Biochemist: The target is a bacterial DUF4143 domain-containing protein, possibly just one domain of it, and the binder is a 76-residue minibinder.

Target sequence: MGLRNARLNFRQIEETHSMENIIFNELKIRGFNVDVGVIIENGKNEKGISTRKQLEIDFVCNKASKRYYIQSAYSIPDEAKMMQEQRSLMLTGDFFKRIIITKDTAAPHYNESGVLIMSIYDFLLNANSLDI

Starting binder sequence: SLQDALYEAAYLIFVLLESGLPTADQRRRLGRALANLKKIYAAYQAGEISEREGERRARRQLRKVQRVQREVAAAN

Predicted complex (target, then binder):
């Protein structure tokens, strides 16, 4: 409930953008070059017609030889939401580290897809959080 | 506990920053508090300070963050 139409989308975008700004600033403090990633997903619709979708990765972070792919998500209450949030991360075609930062308070852990899940608070408090 | 103090302070810092209400000076103070919390946590992890000393230092930072919170509330 509450995740429908333009008004809710506007409010969620604003909050996600604010969380994204906080994450961005912390990444810059840590010395990363930070970009938005663009991924193209090819597929077919129900009629078998080829489709192309543009997906984004919120933060592509580079420092020397290290690269991290990071998504921010306000909440991940179930597996369906997890699959949605990690979709672009699974399409990078390489093996650099994949991370989702959320307001949920669960301890840092890896999900079955090998994505590191952590709270914004663990991210902010631990300078080495990306390398857990 | 130290963990409780660290999380409480980080939570309040995050909420204040996300609100957009702090002035530039207040944001700098929140940033310094966060940097200090990171140092406290790192010192504890390295065994350089006890949990009790870490908690004491973290709660000092929390009080500074709470002062910013009160200033923001008074101005808005």
């Amino acid at each position: 409930m509450g995740l429908r139409n333009a008004r809710l989308n506007f409010r969620q975008i604003e909050e996600t953008h604010s969380m994204e700004n906080i994450i961005f600033n912390e990444l810059k403090i840590r010395g990363f070059n930070v970009d938005v990633g663009v991924i193209i997903e090819n597929g077919k619709n129900e009629k078998g017609i080829s489709t192309r979708k543009q997906l984004e990765i919120d933060f592509v972070c580079n420092k020397a030889s290290k690269r991290y792919y990071i998504q921010s998500a306000y909440s991940i209450p179930d597996e369906a939401k997890m699959m949605q949030e990690q979709r672009s991360l699974m399409l990078t075609g390489d093996f650099f580290k994949r991370i989702i930062i959320t307001k949920d308070t669960a301890a840092p852990h890896y999900n079955e897809s090998g994505v590191l899940i952590m709270s914004i608070y663990d991210f902010l408090l631990n300078a080495n959080s990306l390398d857990i | 506990s130290l963990q409780d103090a660290l999380y409480e302070a980080a939570y309040l810092i995050f909420v204040l920053l996300e609100s957009g209400l702090p002035t530039a000076d207040q944001r700098r103070r929140l940033g310094r508090a966060l940097a200090n919390l990171k140092k406290i946590y790192a010192a504890y992890q390295a065994g350089e300070i006890s949990e009790r000393e870490g908690e004491r230092r973290a709660r000092r930072q929390l009080r500074k963050v709470q002062r910013v919170q009160r200033e923001v509330a008074a101005a808005n």

What does the site look like?

Structural biologist: It is mostly helical, with nonpolar target residues such as M19, I22, I120, Y121, L124 and L125 alongside the charged E26, K103 and D122. The binder faces it with helices 1 and 2. All the structures and binding effects here are predicted, and none is measured.

Biochemist: Each variant is built on the working design, the best so far, and compared with it. What do the binder swaps L6I and E18Q do to the starting sequence?

Structural biologist: Computed binding goes down sharply. In helix 1, L6 rests against target L125, while E18 touches target S18 and forms a salt bridge with K103. The variant has no reliable placement, so the cause could be the altered branching, the lost charge or both.

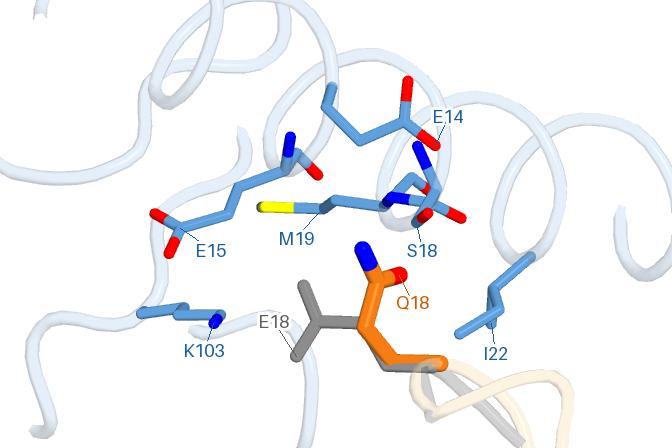
E18Q on the earlier pose near target S18 and K103, with the old side chain gray, the new one orange and target residues blue. Only one of the repeated predictions is pictured each time, with dashes for its possible hydrogen bonds; the discussion ignores those that don't recur across predictions.

Biochemist: What about Y11K, in helix 1?

Structural biologist: It ranks better and becomes the working design. Tyrosine and lysine both lie against target Y121, so that contact doesn't explain the gain. Lysine may preserve the packing with its carbon chain while its charged tip stays in water.

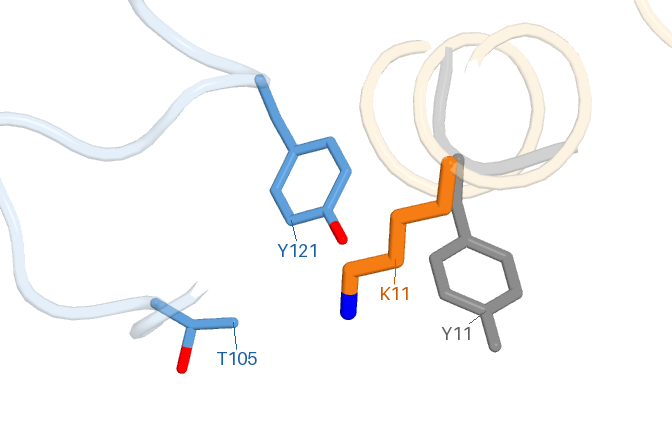
Y11K beside target T105 and Y121.

Biochemist: And K38L, in helix 2?

Structural biologist: The predicted effect is strongly negative. Binder K38 makes a salt bridge with target E26 and leans on L124 and L125. Leucine could suit those nonpolar neighbours but cannot pair with glutamate, which may be why no dependable pose emerges.

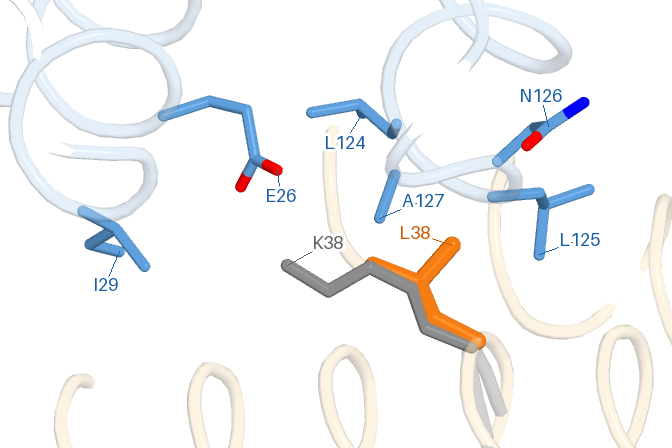
K38L on the earlier pose, with target E26, L124 and L125.

Biochemist: How does L17T fare?

Structural biologist: Computed binding is essentially unchanged, so leucine stays. Both side chains reach target I22 from helix 1, suggesting that a smaller, partly polar residue suffices for this contact.

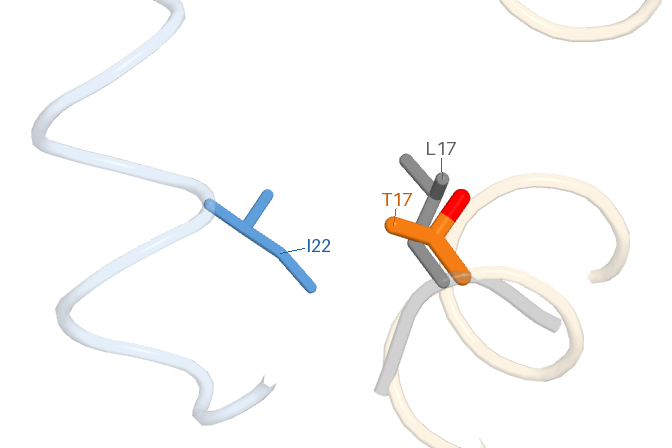
L17T next to target I22.

Biochemist: What does K38Y do?

Structural biologist: It ranks far worse. The binder can't be placed with confidence, and tyrosine, like leucine, lacks the charge that lysine offers target E26. A ring and a hydroxyl are apparently no substitute.

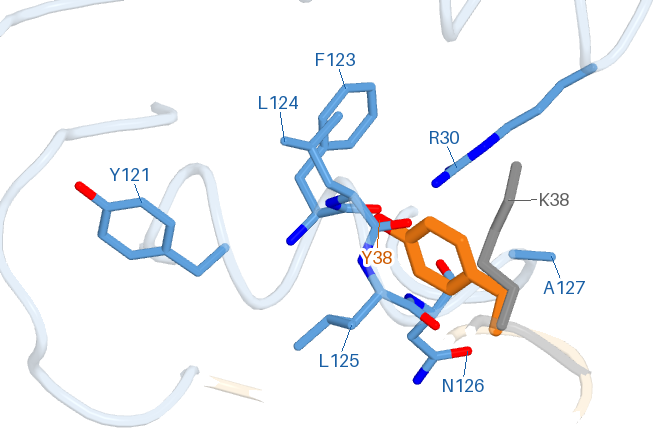
K38Y on the earlier pose, near target R30, L124 and L125.

Biochemist: And L6V?

Structural biologist: The modelled interaction gets much weaker. Valine still meets target L125, but the pose shifts: binder L17 loses target I22, binder L37 loses target L125, and binder K38 loses target L124. Perhaps the shorter side chain keeps its contact only by drawing the binder out of position.

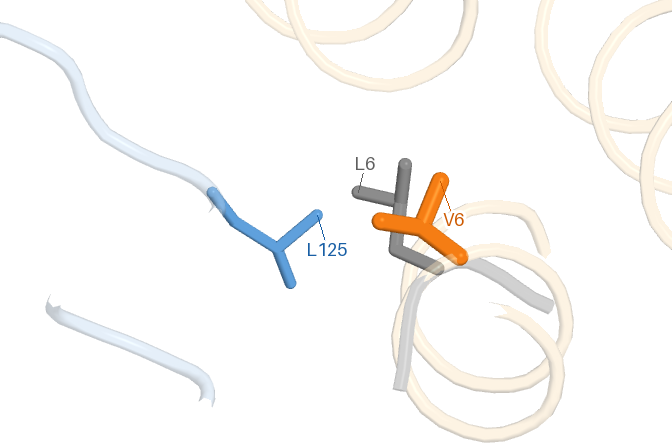
L6V against target L125.

Biochemist: What happens with L17D and K38S together?

Structural biologist: Computed binding falls steeply, and the pose is uncertain. Aspartate brings a charge where leucine meets nonpolar target I22, and serine cannot replace lysine's salt bridge to target E26. The other swaps at binder position 38 suggest K38S could be enough, leaving the cost of L17D unknown.

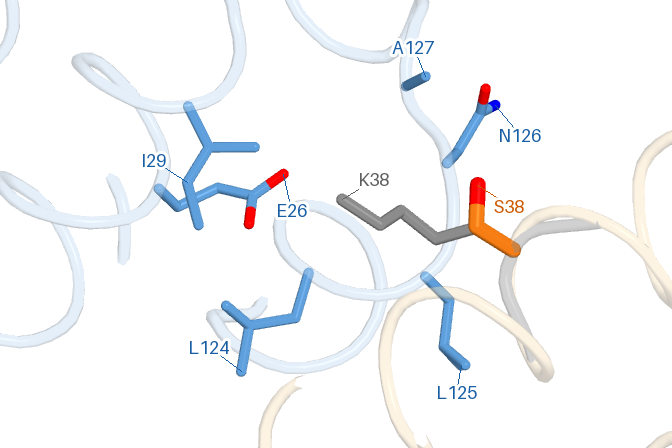
K38S on the earlier pose, with target E26, L124 and L125.

Biochemist: And Y7R with K11Y?

Structural biologist: That variant ranks far worse. In the working design, Y7 on helix 1 hydrogen-bonds to target D122 and lies against both it and L125. Arginine might in principle pair with that aspartate, but no trustworthy pose shows it. K11Y also undoes the earlier gain beside target Y121, so both swaps may contribute.

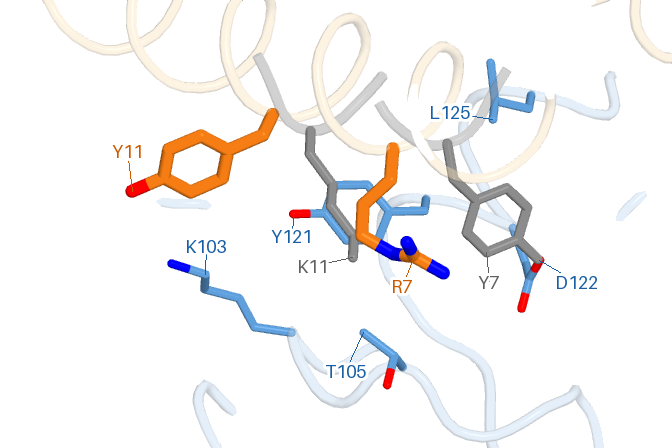
Y7R and K11Y near target Y121, D122 and L125.

Biochemist: What if Y7R comes with L17T?

Structural biologist: The predicted effect is again very negative, with no settled placement. Since L17T alone keeps its contact with target I22 and changes little, Y7R is the likelier cause. Flexible arginine may be a poor replacement for a ring that covers target L125 and presents a hydroxyl to D122.

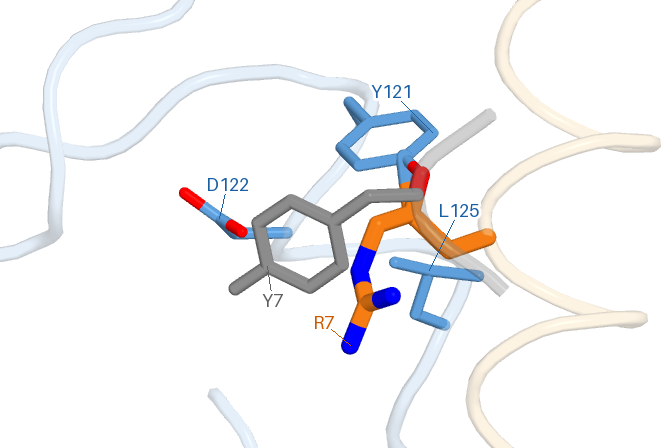
Y7R with target Y121, D122 and L125.

Biochemist: How about L34Y, in helix 2?

Structural biologist: Computed binding drops a long way. Leucine sits against target L124, whereas tyrosine hydrogen-bonds to target E26 and the backbone of L124, with the binder in a different pose. The ring probably doesn't fit the original arrangement, and new hydrogen bonds need not mean a better interface.

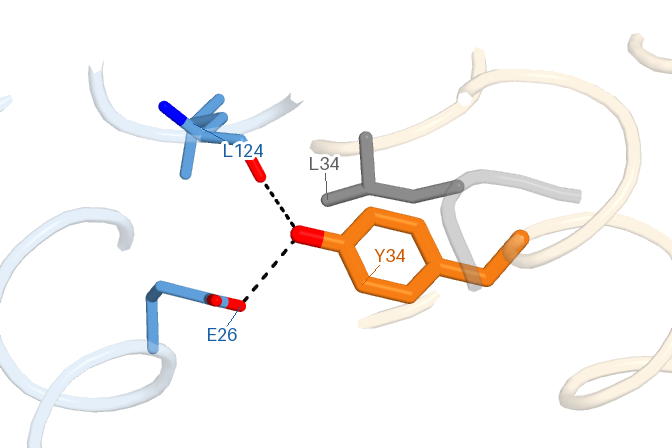
L34Y beside target E26 and L124.

Biochemist: What do E18L and L37M do?

Structural biologist: They rank about level with the working design, and neither is kept. Binder E18 at this stage hydrogen-bonds to target Y74 and pairs with K103; leucine instead touches target E15, S18 and M19. On helix 2, methionine retains the contact of L37 with target L125. The new packing may offset the lost polar bonds.

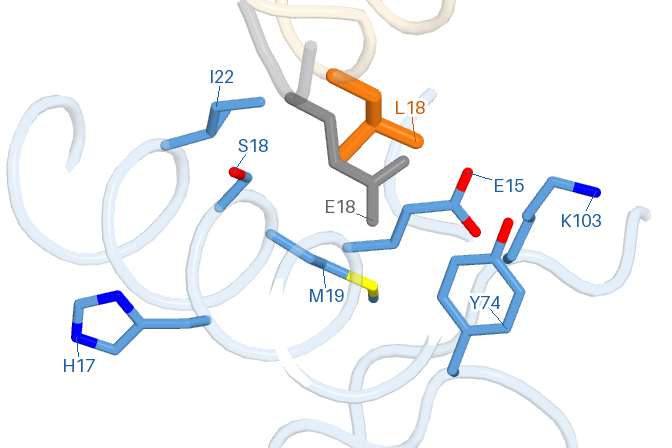
E18L among target E15, S18, M19, Y74 and K103.

Biochemist: And E18I with L37W?

Structural biologist: Here the modelled interaction gets far weaker, and the new contacts can't be read reliably. Isoleucine gives up the bonds to target Y74 and K103, but so does leucine in the previous variant. That points to isoleucine's branching or to tryptophan's bulk near target L125, without separating them.

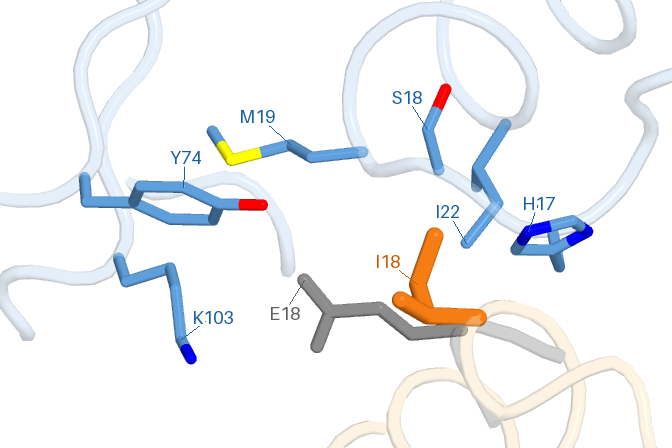
E18I on the earlier pose, near target M19, Y74 and K103.

Biochemist: What about Y7R with E18H?

Structural biologist: It ranks much worse and yields no convincing pose. The swaps remove the tyrosine that bonds to target D122 and the glutamate that pairs with target K103. Every variant carrying Y7R fares badly, which casts suspicion on it, though histidine may add to the loss.

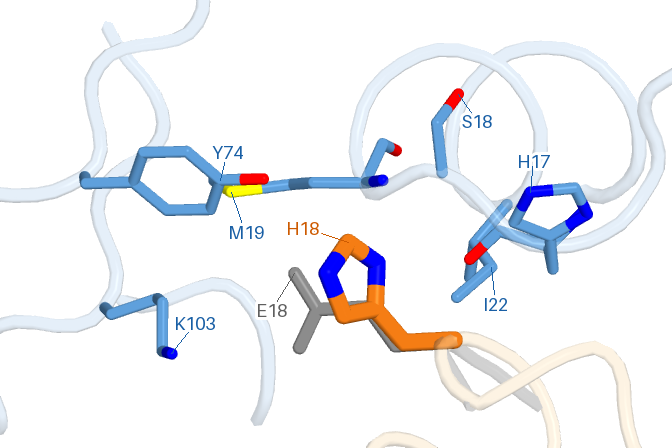
E18H on the earlier pose, near target Y74 and K103.

Biochemist: What does F14A do?

Structural biologist: Computed binding goes down heavily. From helix 1, F14 nestles among target M19, I22, K103, I120 and Y121. With alanine the binder adopts another pose, where this position meets target N21, I22 and N25. A methyl group presumably cannot fill the largely nonpolar space the ring occupies.

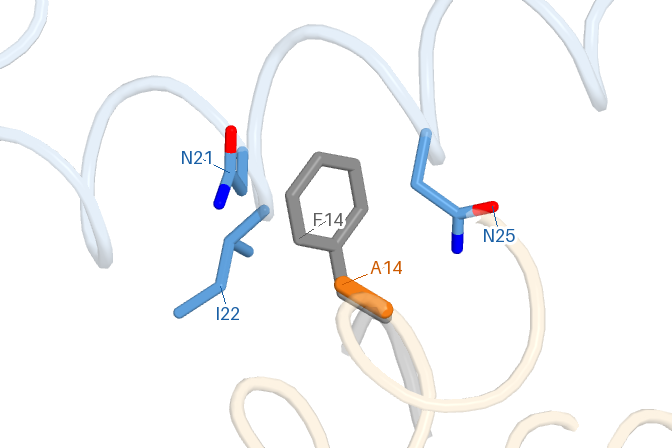
F14A with the old binder laid onto the new pose, beside target N21, I22 and N25.

Biochemist: And A10S plus L34Q?

Structural biologist: The predicted effect is large and negative. A10 on helix 1 touches target L125, and L34 on helix 2 touches target L124. Both swaps put polar groups against leucines, a plausible penalty, but the pose is unresolved and neither swap can be singled out.

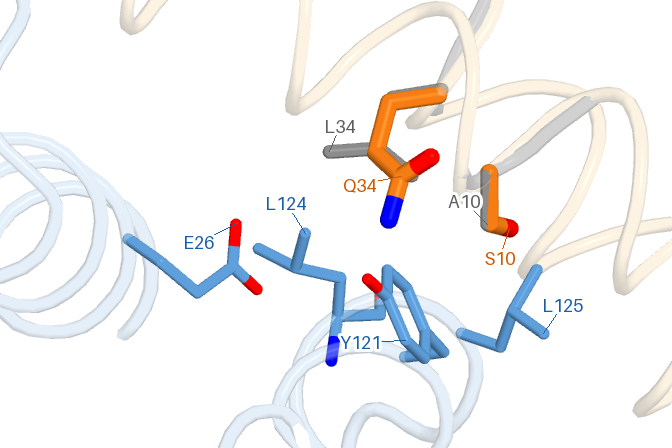
A10S and L34Q on the earlier pose, with target Y121, L124 and L125.

Biochemist: How does F14W compare?

Structural biologist: It ranks far below the working design, with no clear binding position. Tryptophan is aromatic too, but may be too large for the space between target M19, I22, I120 and Y121. Together with the alanine result, this suggests a close size match to phenylalanine.

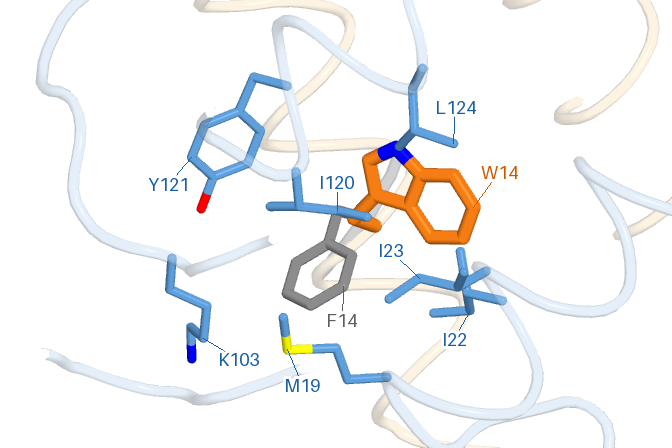
F14W on the earlier pose, among target M19, I22, I120 and Y121.

Biochemist: And L34F?

Structural biologist: The modelled interaction weakens greatly, and no secure pose shows whether the contact with target L124 survives. Phenylalanine lacks tyrosine's hydroxyl yet also does badly, so the ring itself is probably the trouble.

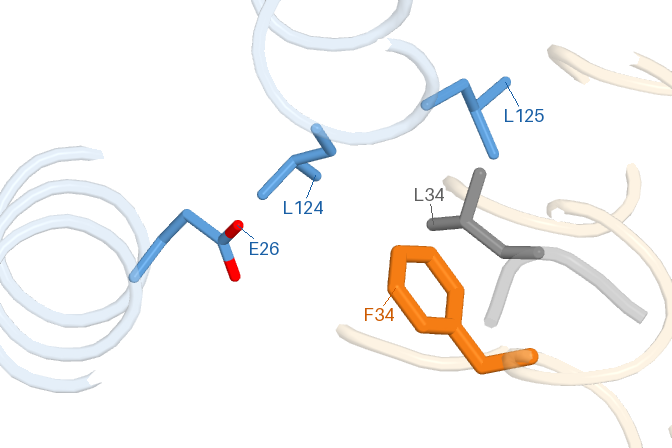
L34F near target E26, L124 and L125.

Biochemist: What about A5V with V15N, both in helix 1?

Structural biologist: Computed binding goes up substantially, and this becomes the working design. Binder position 5 has no consistent target contact before or after. V15 has none either, and asparagine there only grazes target K103, while binder L37 loses its contact with target L125. These contacts don't explain the gain, and neither swap can be credited alone.

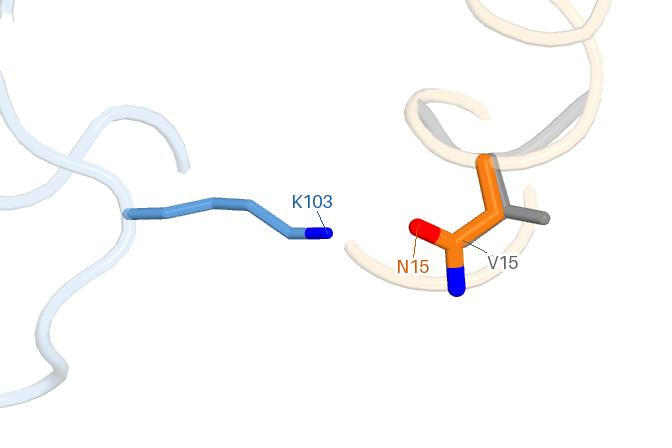
V15N beside target K103.

Biochemist: And A10E, on that design?

Structural biologist: It ranks far worse, so alanine stays. Binder A10 now tucks against target Y121 and L125. The variant can't be placed reliably, probably because glutamate brings bulk and charge into a tight, nonpolar spot.

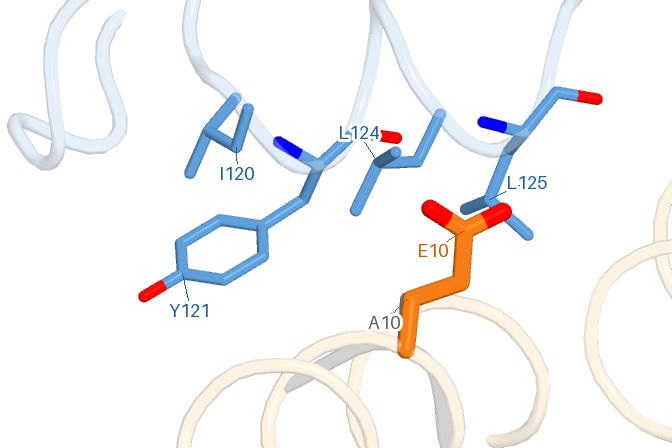
A10E on the earlier pose, near target Y121, L124 and L125.

Biochemist: Which design ranks best overall?

Structural biologist: The one carrying A5V, Y11K and V15N. It ranks far better than the start, and its interface is predicted with confidence.

Final binder sequence: SLQDVLYEAAKLIFNLLESGLPTADQRRRLGRALANLKKIYAAYQAGEISEREGERRARRQLRKVQRVQREVAAAN

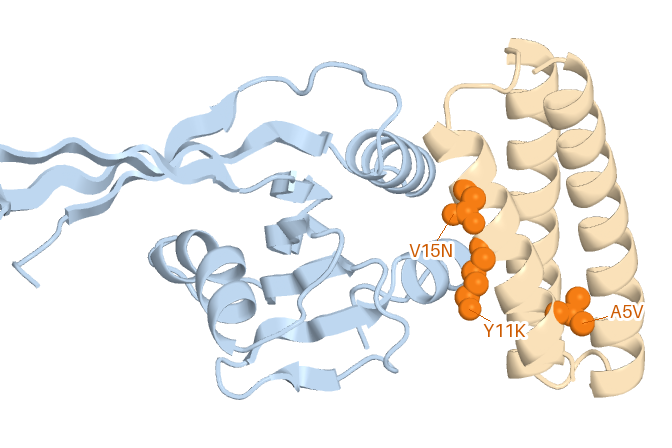
The whole final complex, with the target pale blue, the binder pale orange and the side chains that differ from the start as orange spheres.

Biochemist: So what does this target want from a binder?

Structural biologist: The predictions favor a closely fitted nonpolar core. On the binder, that means phenylalanine at 14 among target M19, I22, I120 and Y121, a small alanine at 10, and leucines at 6 and 34 against target L125 and L124 respectively. Around it they favor lysine at 38 to pair with target E26 and, judging from combined swaps, tyrosine at 7 to bond with target D122.

They also prefer lysine to tyrosine at binder position 11, and favor V5 and N15 as a pair. Position 17 tolerates threonine, and leucine at 18 is tolerated together with methionine at 37. The changes they argue against are removing the charge at 38, shortening the leucine at 6, placing a ring at 34, making 14 much smaller or larger, and crowding position 10 with a charged side chain.